The target is a thiamine-binding protein domain-containing protein.

Target sequence: MPIAELTVVPLGTKETSLSKYVADCHQILKEQDKVEYQLTPMGTVLEGDLEDIFAITQKMHEVPFENGALRVTTSLKIDDRRDKKGSMKQKLDSVESKLK

Starting binder: SFLVEAYMNFLFHAFQIFKDDVRISDDPEQVLKEFVQDARYFLQQAKKEAGEEDAALIKEIERKYNRYVKEAEELAEALQ

Modelled complex:
Amino acid sequence: MPIAELTVVPLGTKETSLSKYVADCHQILKEQDKVEYQLTPMGTVLEGDLEDIFAITQKMHEVPFENGALRVTTSLKIDDRRDKKGSMKQKLDSVESKLK
Amino acid sequence: SFLVEAYMNFLFHAFQIFKDDVRISDDPEQVLKEFVQDARYFLQQAKKEAGEEDAALIKEIERKYNRYVKEAEELAEALQ
């Protein structure tokens, strides 16, 4: 399952109320159940499918503009492990191995 | 506090963005002014949100602010 770190930095703003930004972002995250999340002071940790991570990123990127920012720099770092996808196809039947 | 730490993180990232911007800008002085405006605002908001428990953290943010502004001024001047 992809894991991402999202950082959204508002710039050139007269109104950068972080408490309002955090509340608005939290509301966006609460209103969906496709992406698991953790808000931190350094950014937001996301876990879910790539498509859903990109969609939530786009929504969170817009929040500072809605709050009066004139420039936003957004960083998204994705750790997407697929080096085991061949072993994950039908080898889930290895669940029987825990019955040993 | 969470919010004070978040403003310190914004200050750090604003400085990284400045370093990228100033290298490719036709007007380093304008990039510097914009960075200083953002950095000052983040410091002011951190102080506004701070409680007594944040005193050491505010001192750290002030040190970072002063260092980043000085480094930004030096870099912008060097690129003239």
């Amino acid at each position: 399952m992809p894991i991402a770190e999202l950082t959204v930095v508002p710039l050139g703003t007269k109104e950068t109320s972080l408490s309002k930004y955090v509340a608005d972002c939290h509301q966006i995250l609460k209103e969906q159940d496709k992406v698991e999340y953790q808000l931190t002071p350094m950014g937001t940790v996301l876990e879910g499918d790539l498509e859903d991570i990109f969609a939530i990123t786009q929504k969170m990127h817009e929040v500072p503009f809605e709050n009066g920012a004139l420039r936003v720099t957004t960083s998204l770092k994705i750790d997407d492990r697929r080096d085991k996808k061949g072993s994950m196809k039908q080898k889930l039947d290895s669940v029987e191995s825990k019955l040993k | 506090s969470f919010l004070v730490e978040a403003y310190m993180n914004f200050l750090f990232h604003a400085f990284q963005i400045f370093k990228d911007d100033v290298r490719i800008s036709d007007d380093p002085e304008q990039v510097l002014k914009e960075f200083v405006q953002d950095a000052r605002y983040f410091l002011q908001q951190a102080k506004k949100e701070a409680g007594e428990e944040d005193a050491a953290l505010i001192k750290e943010i002030e040190r970072k602010y002063n260092r980043y502004v000085k480094e930004a001024e030096e870099l912008a001047e060097a690129l003239q």

All structures and binding effects described here are computed predictions, not measurements.

In this binder, p.Asn9Phe is predicted to leave binding about the same. Asn9, on the first helix, rests against the target's Met42 and hydrogen-bonds to its backbone. Phenylalanine gives up that bond but touches target Pro41 and Leu99 as well as Met42. The extra nonpolar contact may simply offset the lost bond, and Asn9 stays.

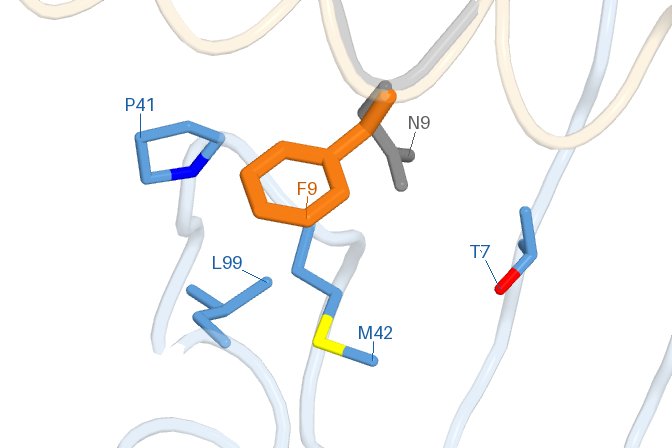
p.Asn9Phe near target Pro41, Met42 and Leu99, with the old side chain in gray, the new one in orange and target residues in blue. Here and below, any dashes link polar atoms that lie close in one sampled model; the text follows the consensus of the predictions, so the two can differ.

Against the target, the p.Ile17Ser/p.Phe42Val mutant is predicted to perform worse than the parent sequence. Ile17 on the first helix and Phe42 on the second both lean on the target's Leu11, and Ile17 also meets Thr73. Serine only grazes those residues, while valine loses steady contact. Leaving Leu11 less covered is a likely cause, though the blame could lie with either substitution.

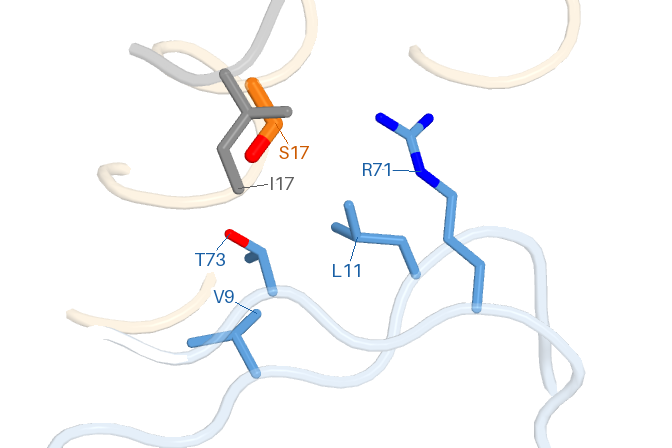
p.Ile17Ser beside target Val9, Leu11, Arg71 and Thr73.

Owing to p.Asp38Leu, the modelled complex weakens sharply. Asp38, on the second helix, lies against target Leu11 and hydrogen-bonds to the backbone of Gly12 in the adjoining loop. Leucine is similar in size, but its side chain cannot hydrogen-bond. The mutant has no reliable placement on the target, so its contacts are unknown, but the result suggests that this loop needs a polar partner.

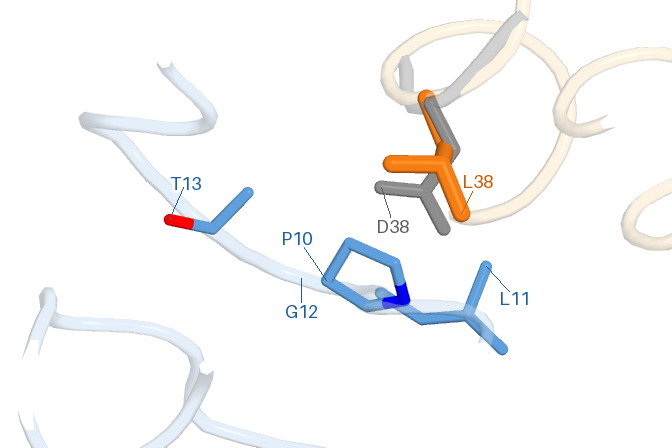
p.Asp38Leu laid onto the parent's pose, near target Pro10, Leu11, Gly12 and Thr13.

Relative to the parent sequence, p.Glu5Ser/p.Phe10Tyr makes little difference to the predicted association. Serine touches target Pro41 as Glu5 does. Tyrosine keeps the contacts of Phe10 with target Val9, Pro10 and Leu18 and adds a hydrogen bond to the backbone of Val8. A hydroxyl must shed water to make such a bond, which may be why no net gain appears. Neither substitution is kept.

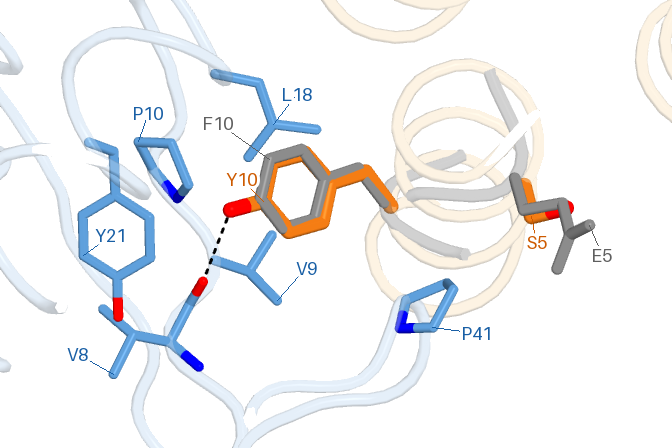
p.Phe10Tyr and p.Glu5Ser with target Val8, Val9, Pro10, Leu18, Tyr21 and Pro41.

Carrying p.Phe2Ile/p.Gln45Leu, the binder is expected to bind far worse than the parent sequence. Phe2, at the start of the first helix, spreads across target Val22, Leu39, Thr40 and Pro41, whereas Gln45 on the second helix just brushes Thr16. The mutant cannot be placed with confidence. Losing the broad ring is the more obvious suspect, but the two substitutions are not separated.

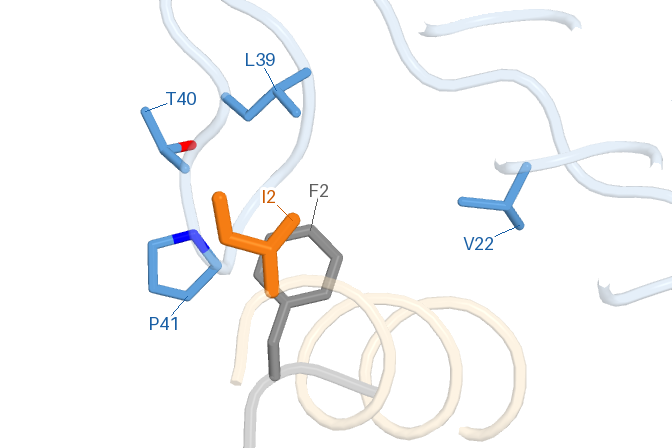
p.Phe2Ile near target Val22, Leu39, Thr40 and Pro41.

In this binder, p.Tyr41Val boosts predicted binding. The binder's Tyr41, on the second helix, lies against target Thr13 and hydrogen-bonds to the backbone of Thr16. Valine gives up both interactions and meets Lys14 in the same loop. The contacts alone do not explain the gain, although a compact side chain may let the loop settle more comfortably against the helix. This mutant becomes the parent sequence.

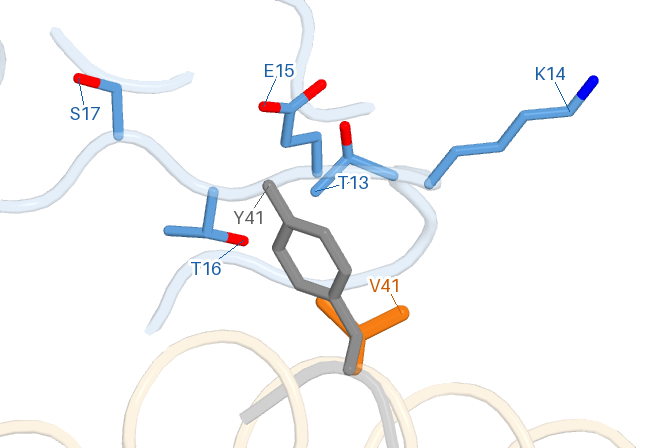
p.Tyr41Val beside target Thr13, Lys14, Glu15, Thr16 and Ser17.

Against the target, p.Asp38Asn performs on par with the parent sequence in the prediction. Asparagine has nearly the shape of aspartate and preserves both the contact with target Leu11 and the hydrogen bond to the Gly12 backbone. Taken with the leucine result, this suggests that hydrogen bonding matters here and the negative charge is dispensable. Asp38 stays.

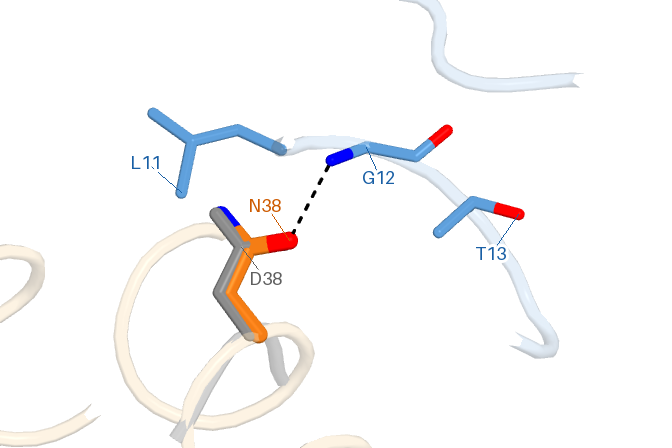
p.Asp38Asn beside target Leu11, Gly12 and Thr13.

With p.Leu3Met/p.Met8Ala, the modelled complex holds together much as before. Leu3 sits against Leu18 and Ser19 on a target helix, and methionine keeps Ser19 while exchanging Leu18 for Val22. Binder position 8 has no lasting target contact as either residue. Trading one nonpolar neighbour for another appears to be an even swap, and the parent is unchanged.

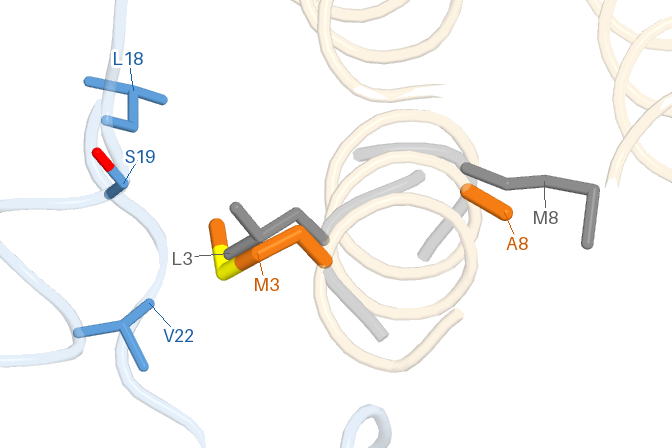
p.Leu3Met and p.Met8Ala, shown with target Leu18, Ser19 and Val22.

Relative to the parent sequence, p.Phe2Gln/p.Asn9Asp/p.Val41Ala greatly weakens the predicted association. Glutamine holds none of the target patch that Phe2 covers, aspartate still touches target Met42 but loses the backbone hydrogen bond, and alanine lets go of target Lys14. The binder's Ala6 also leaves target Pro41, and its Tyr7 loses a hydrogen bond to the target's Thr16 backbone. A polar residue seems a poor match for the largely nonpolar Phe2 site, but all three substitutions may contribute.

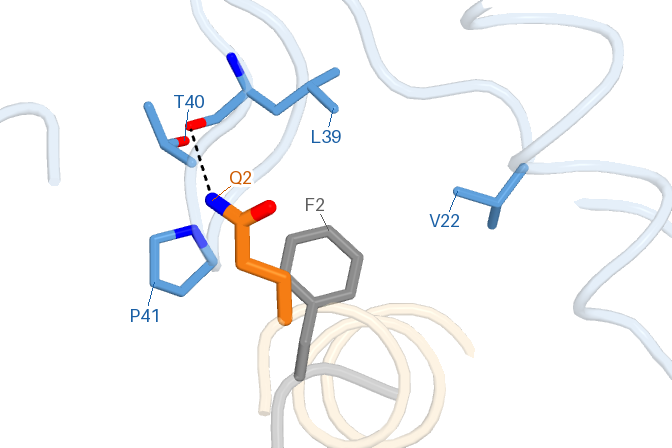
p.Phe2Gln near target Val22, Leu39, Thr40 and Pro41.

Carrying p.Phe2Leu, the binder is predicted to bind worse than the parent sequence. Leucine reaches target Thr40 and Pro41 but falls short of Val22 and Leu39. The binder's Leu3 picks up Val22, yet Ala6 loses target Leu18 and Pro41, and Tyr7 loses its bond to Thr16. This mutant isolates position 2 and suggests that hydrophobicity alone is not enough: the broad ring may also help seat the rest of the helix.

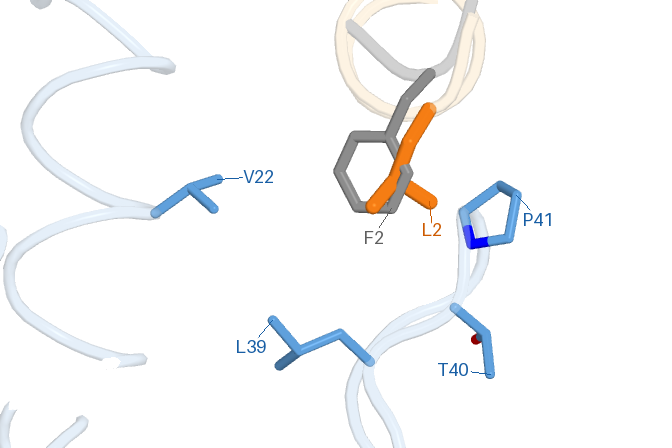
p.Phe2Leu near target Val22, Leu39, Thr40 and Pro41.

In this binder, p.Asn9Tyr/p.Ala14Phe reduces predicted binding. Tyrosine trades the backbone bond to target Met42 for contact with Pro41 and Met42. Ala14 hardly reaches target Leu11, while phenylalanine presses against both Val9 and Leu11. The binder's Phe42 gains target Thr16, but Ala6 loses Leu18, and Asp38 loses both Leu11 and its bond to Gly12. Since a ring at position 9 is tolerated on its own, crowding by Phe14 is a plausible, if unproven, explanation.

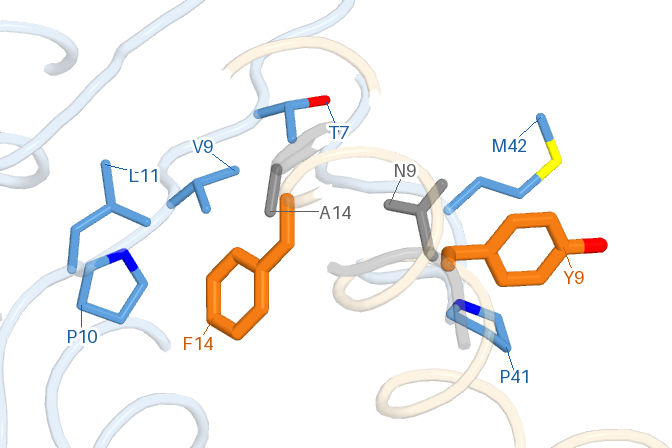
p.Asn9Tyr and p.Ala14Phe with target Thr7, Val9, Pro10, Leu11, Pro41 and Met42.

Against the target, the p.Ala6Asn/p.Ala14Ser/p.Val41Ala mutant is expected to perform far worse than the parent sequence. Asn6 meets target Val22 instead of Leu18 and Pro41, Ser14 still only skims Leu11, and Ala41 touches Glu15 instead of Lys14. The binder's Phe2 loses target Pro41 and Leu3 loses Leu18 and Ser19, while Asn9, Phe10 and Phe42 find new partners. This looks like a shifted binder, possibly because a polar amide now faces nonpolar surface, though no single substitution can be blamed.

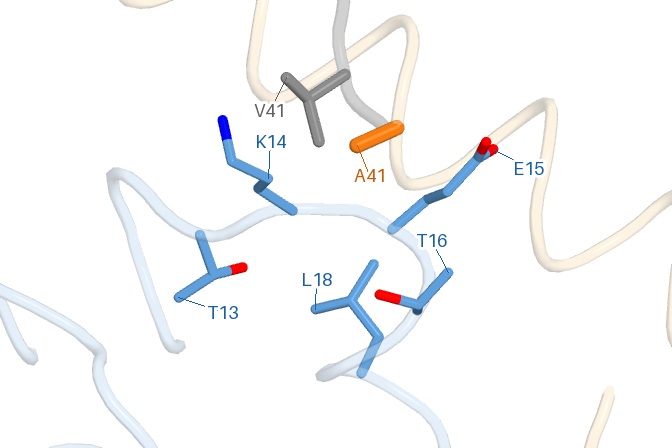
p.Val41Ala beside target Thr13, Lys14, Glu15, Thr16 and Leu18.

Owing to p.Ala6Met/p.Phe10Leu/p.Glu77Arg, the modelled complex strengthens. Methionine keeps the contacts of Ala6 with target Leu18 and Pro41 and extends to Val22. Leucine covers target Val9, Pro10 and Leu18 as Phe10 does, and position 77, on the third helix, has no steady target contact either way. The binder's Asn9 also gains a hydrogen bond to the target's Pro41 backbone. Fuller nonpolar packing by Met6, perhaps eased by the smaller Leu10, is a reasonable guess, but the credit belongs to the set. All three enter the parent sequence.

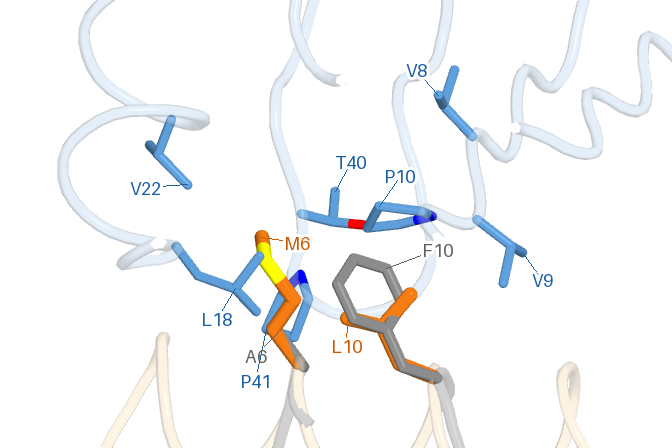
p.Phe10Leu and p.Ala6Met with target Val8, Val9, Pro10, Leu18, Val22, Thr40 and Pro41.

Relative to the parent sequence, p.Glu5Arg leaves the predicted association essentially unaltered. Arginine touches target Pro41 just as glutamate does, although the binder's Asn9 loses its bond to that residue's backbone. With serine also tolerated in an earlier pair, charge at position 5 seems to matter little. Glu5 stays.

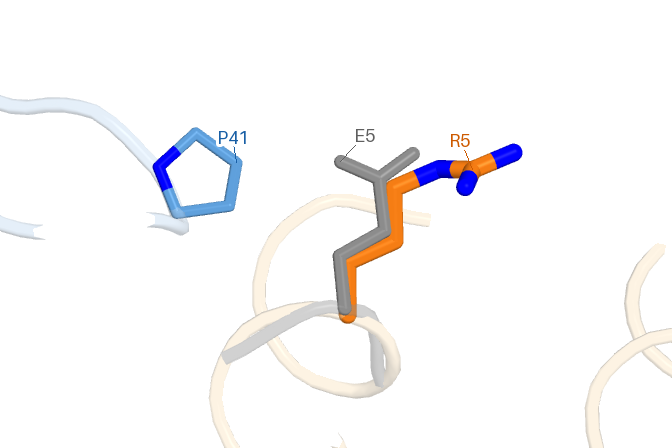
p.Glu5Arg beside target Pro41.

Carrying p.Glu73Arg, the binder is expected to bind like the parent sequence. Binder position 73 is on the third helix and makes no lasting contact with the target before or after. The reversed charge presumably has nothing there to attract or repel, and it is not kept.

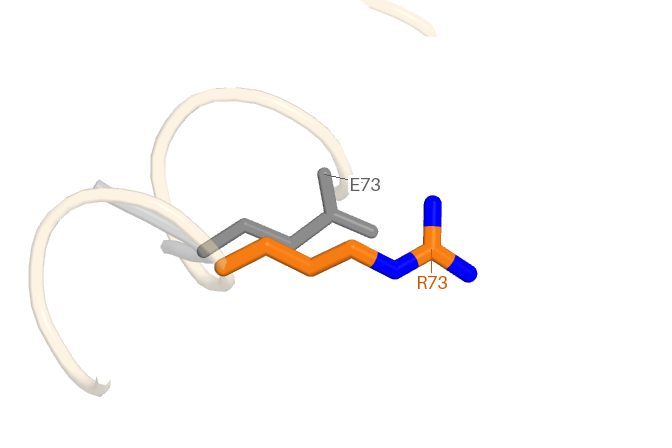
p.Glu73Arg, with no target residue close enough to be drawn.

In this binder, p.Ile17Leu/p.Phe42His/p.Lys48His greatly reduces predicted binding. Leu17 keeps target Leu11 and Thr73 but misses Val9, which Ile17 reaches in this parent. His42 loses the light touch of Phe42 on target Pro10, and His48 loses the salt bridge between Lys48 and target Glu15. The binder's Leu10 also leaves Pro10, and Asp38 loses Leu11 and its Gly12 bond. The grip on this target strand and loop appears to loosen as a whole, with each substitution's share unknown.

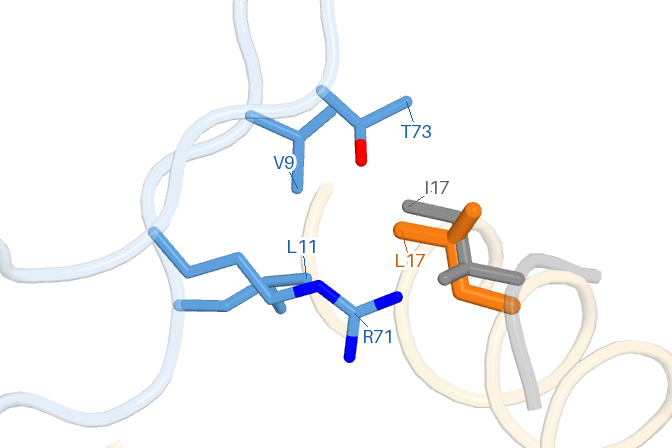
p.Ile17Leu beside target Val9, Leu11, Arg71 and Thr73.

Against the target, p.Phe2Met/p.Asp38Ser is predicted to perform worse than the parent sequence. Methionine retains target Leu39, Thr40 and Pro41 but not Val22. Serine only grazes target Leu11 and Gly12 and makes no hydrogen bond, probably because it is too short. Either change could account for the decline, since both positions have proved sensitive on their own.

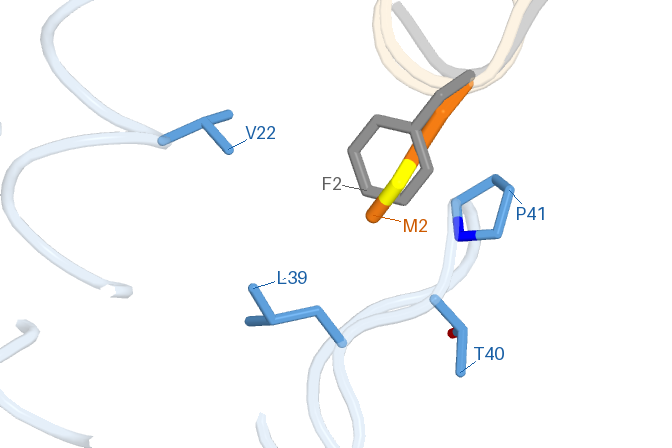
p.Phe2Met near target Val22, Leu39, Thr40 and Pro41.

Owing to p.Met6Gln, the modelled complex weakens. Met6 nestles against target Leu18, Val22 and Pro41, whereas glutamine merely brushes Val22, Thr40 and Pro41. The binder's Asn9 gains a hydrogen bond to the target's Met42 backbone, which does not make up the difference. The two side chains are similar in length, so the result points to a need for nonpolar character at position 6.

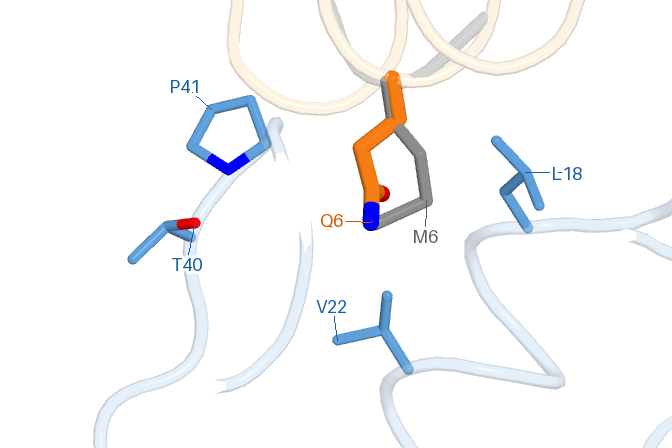
p.Met6Gln near target Leu18, Val22, Thr40 and Pro41.

Relative to the parent sequence, p.Gln45Gly/p.Ala78Leu strengthens the predicted association. Gln45 only skims target Glu15, and glycine makes no steady contact. Position 78, on the third helix, stays clear of the target as either residue, and the binder's Tyr7 loses a hydrogen bond to the target's Leu18 backbone. These contacts do not explain the gain, which might reflect more room beside the target loop or a change in the binder's own packing. Both substitutions are kept.

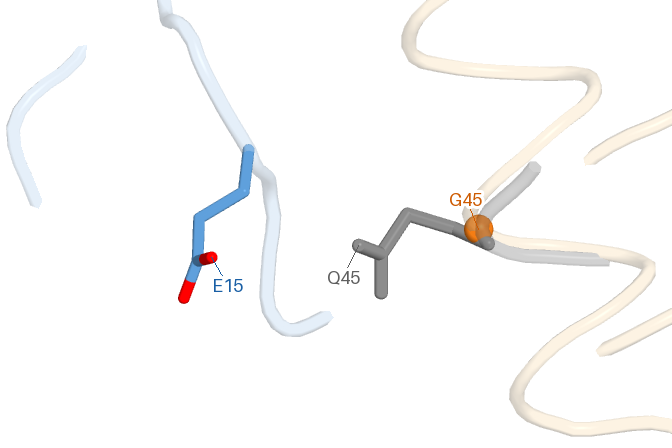
p.Gln45Gly near target Glu15.

That mutant is the best design overall. It carries p.Ala6Met/p.Phe10Leu/p.Tyr41Val/p.Gln45Gly/p.Glu77Arg/p.Ala78Leu and is predicted to bind far better than the starting binder, with a confidently modelled interface.

Final binder: SFLVEMYMNLLFHAFQIFKDDVRISDDPEQVLKEFVQDARVFLQGAKKEAGEEDAALIKEIERKYNRYVKEAEELARLLQ

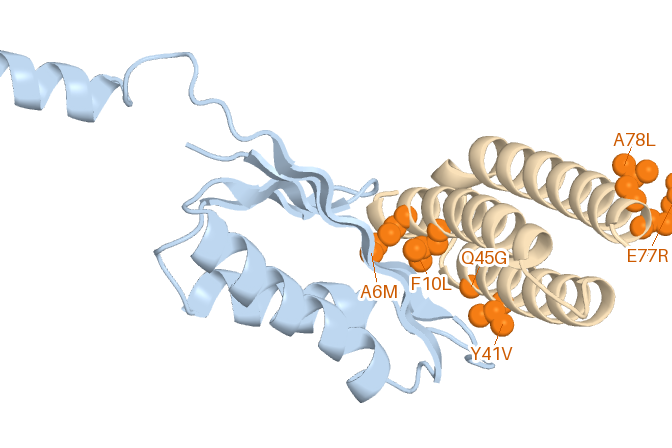
The whole final complex, with the target in pale blue, the binder in pale orange and the side chains that differ from the start as orange spheres.

For this target, the predictions favor a first helix that lays nonpolar side chains across the surface formed by target Val9, Pro10, Leu18, Val22 and Leu39 to Pro41. That means a broad phenylalanine at binder position 2, a nonpolar residue such as methionine at 6, and leucine or an aromatic ring at 10. Ile17 continues the cover over target Val9, Leu11 and Thr73. The final model also has binder Tyr7 and Asn9 bonded to the backbone of target Thr16 and Pro41, His13 against Thr7 and Val9, and Asp21 in a salt bridge with Arg71, although Tyr7, His13 and Asp21 are never varied.

On the second helix, the predictions favor aspartate or asparagine at binder position 38 to bond to the target's Gly12 backbone, and valine over tyrosine at 41, facing the Thr13 to Glu15 loop. Phe42 is worth keeping beside target Pro10 and Leu11, though it is only changed in combination. Binder positions 3, 5, 8 and 73 tolerate the substitutions tried, and position 9 accepts phenylalanine.

The clearest things to avoid are a smaller aliphatic residue in place of Phe2, a polar one at 6, and one at 38 that cannot make the backbone bond. On weaker evidence from combined substitutions, the predictions also disfavor bulk at 14 and smaller or more polar residues at 17 and 42.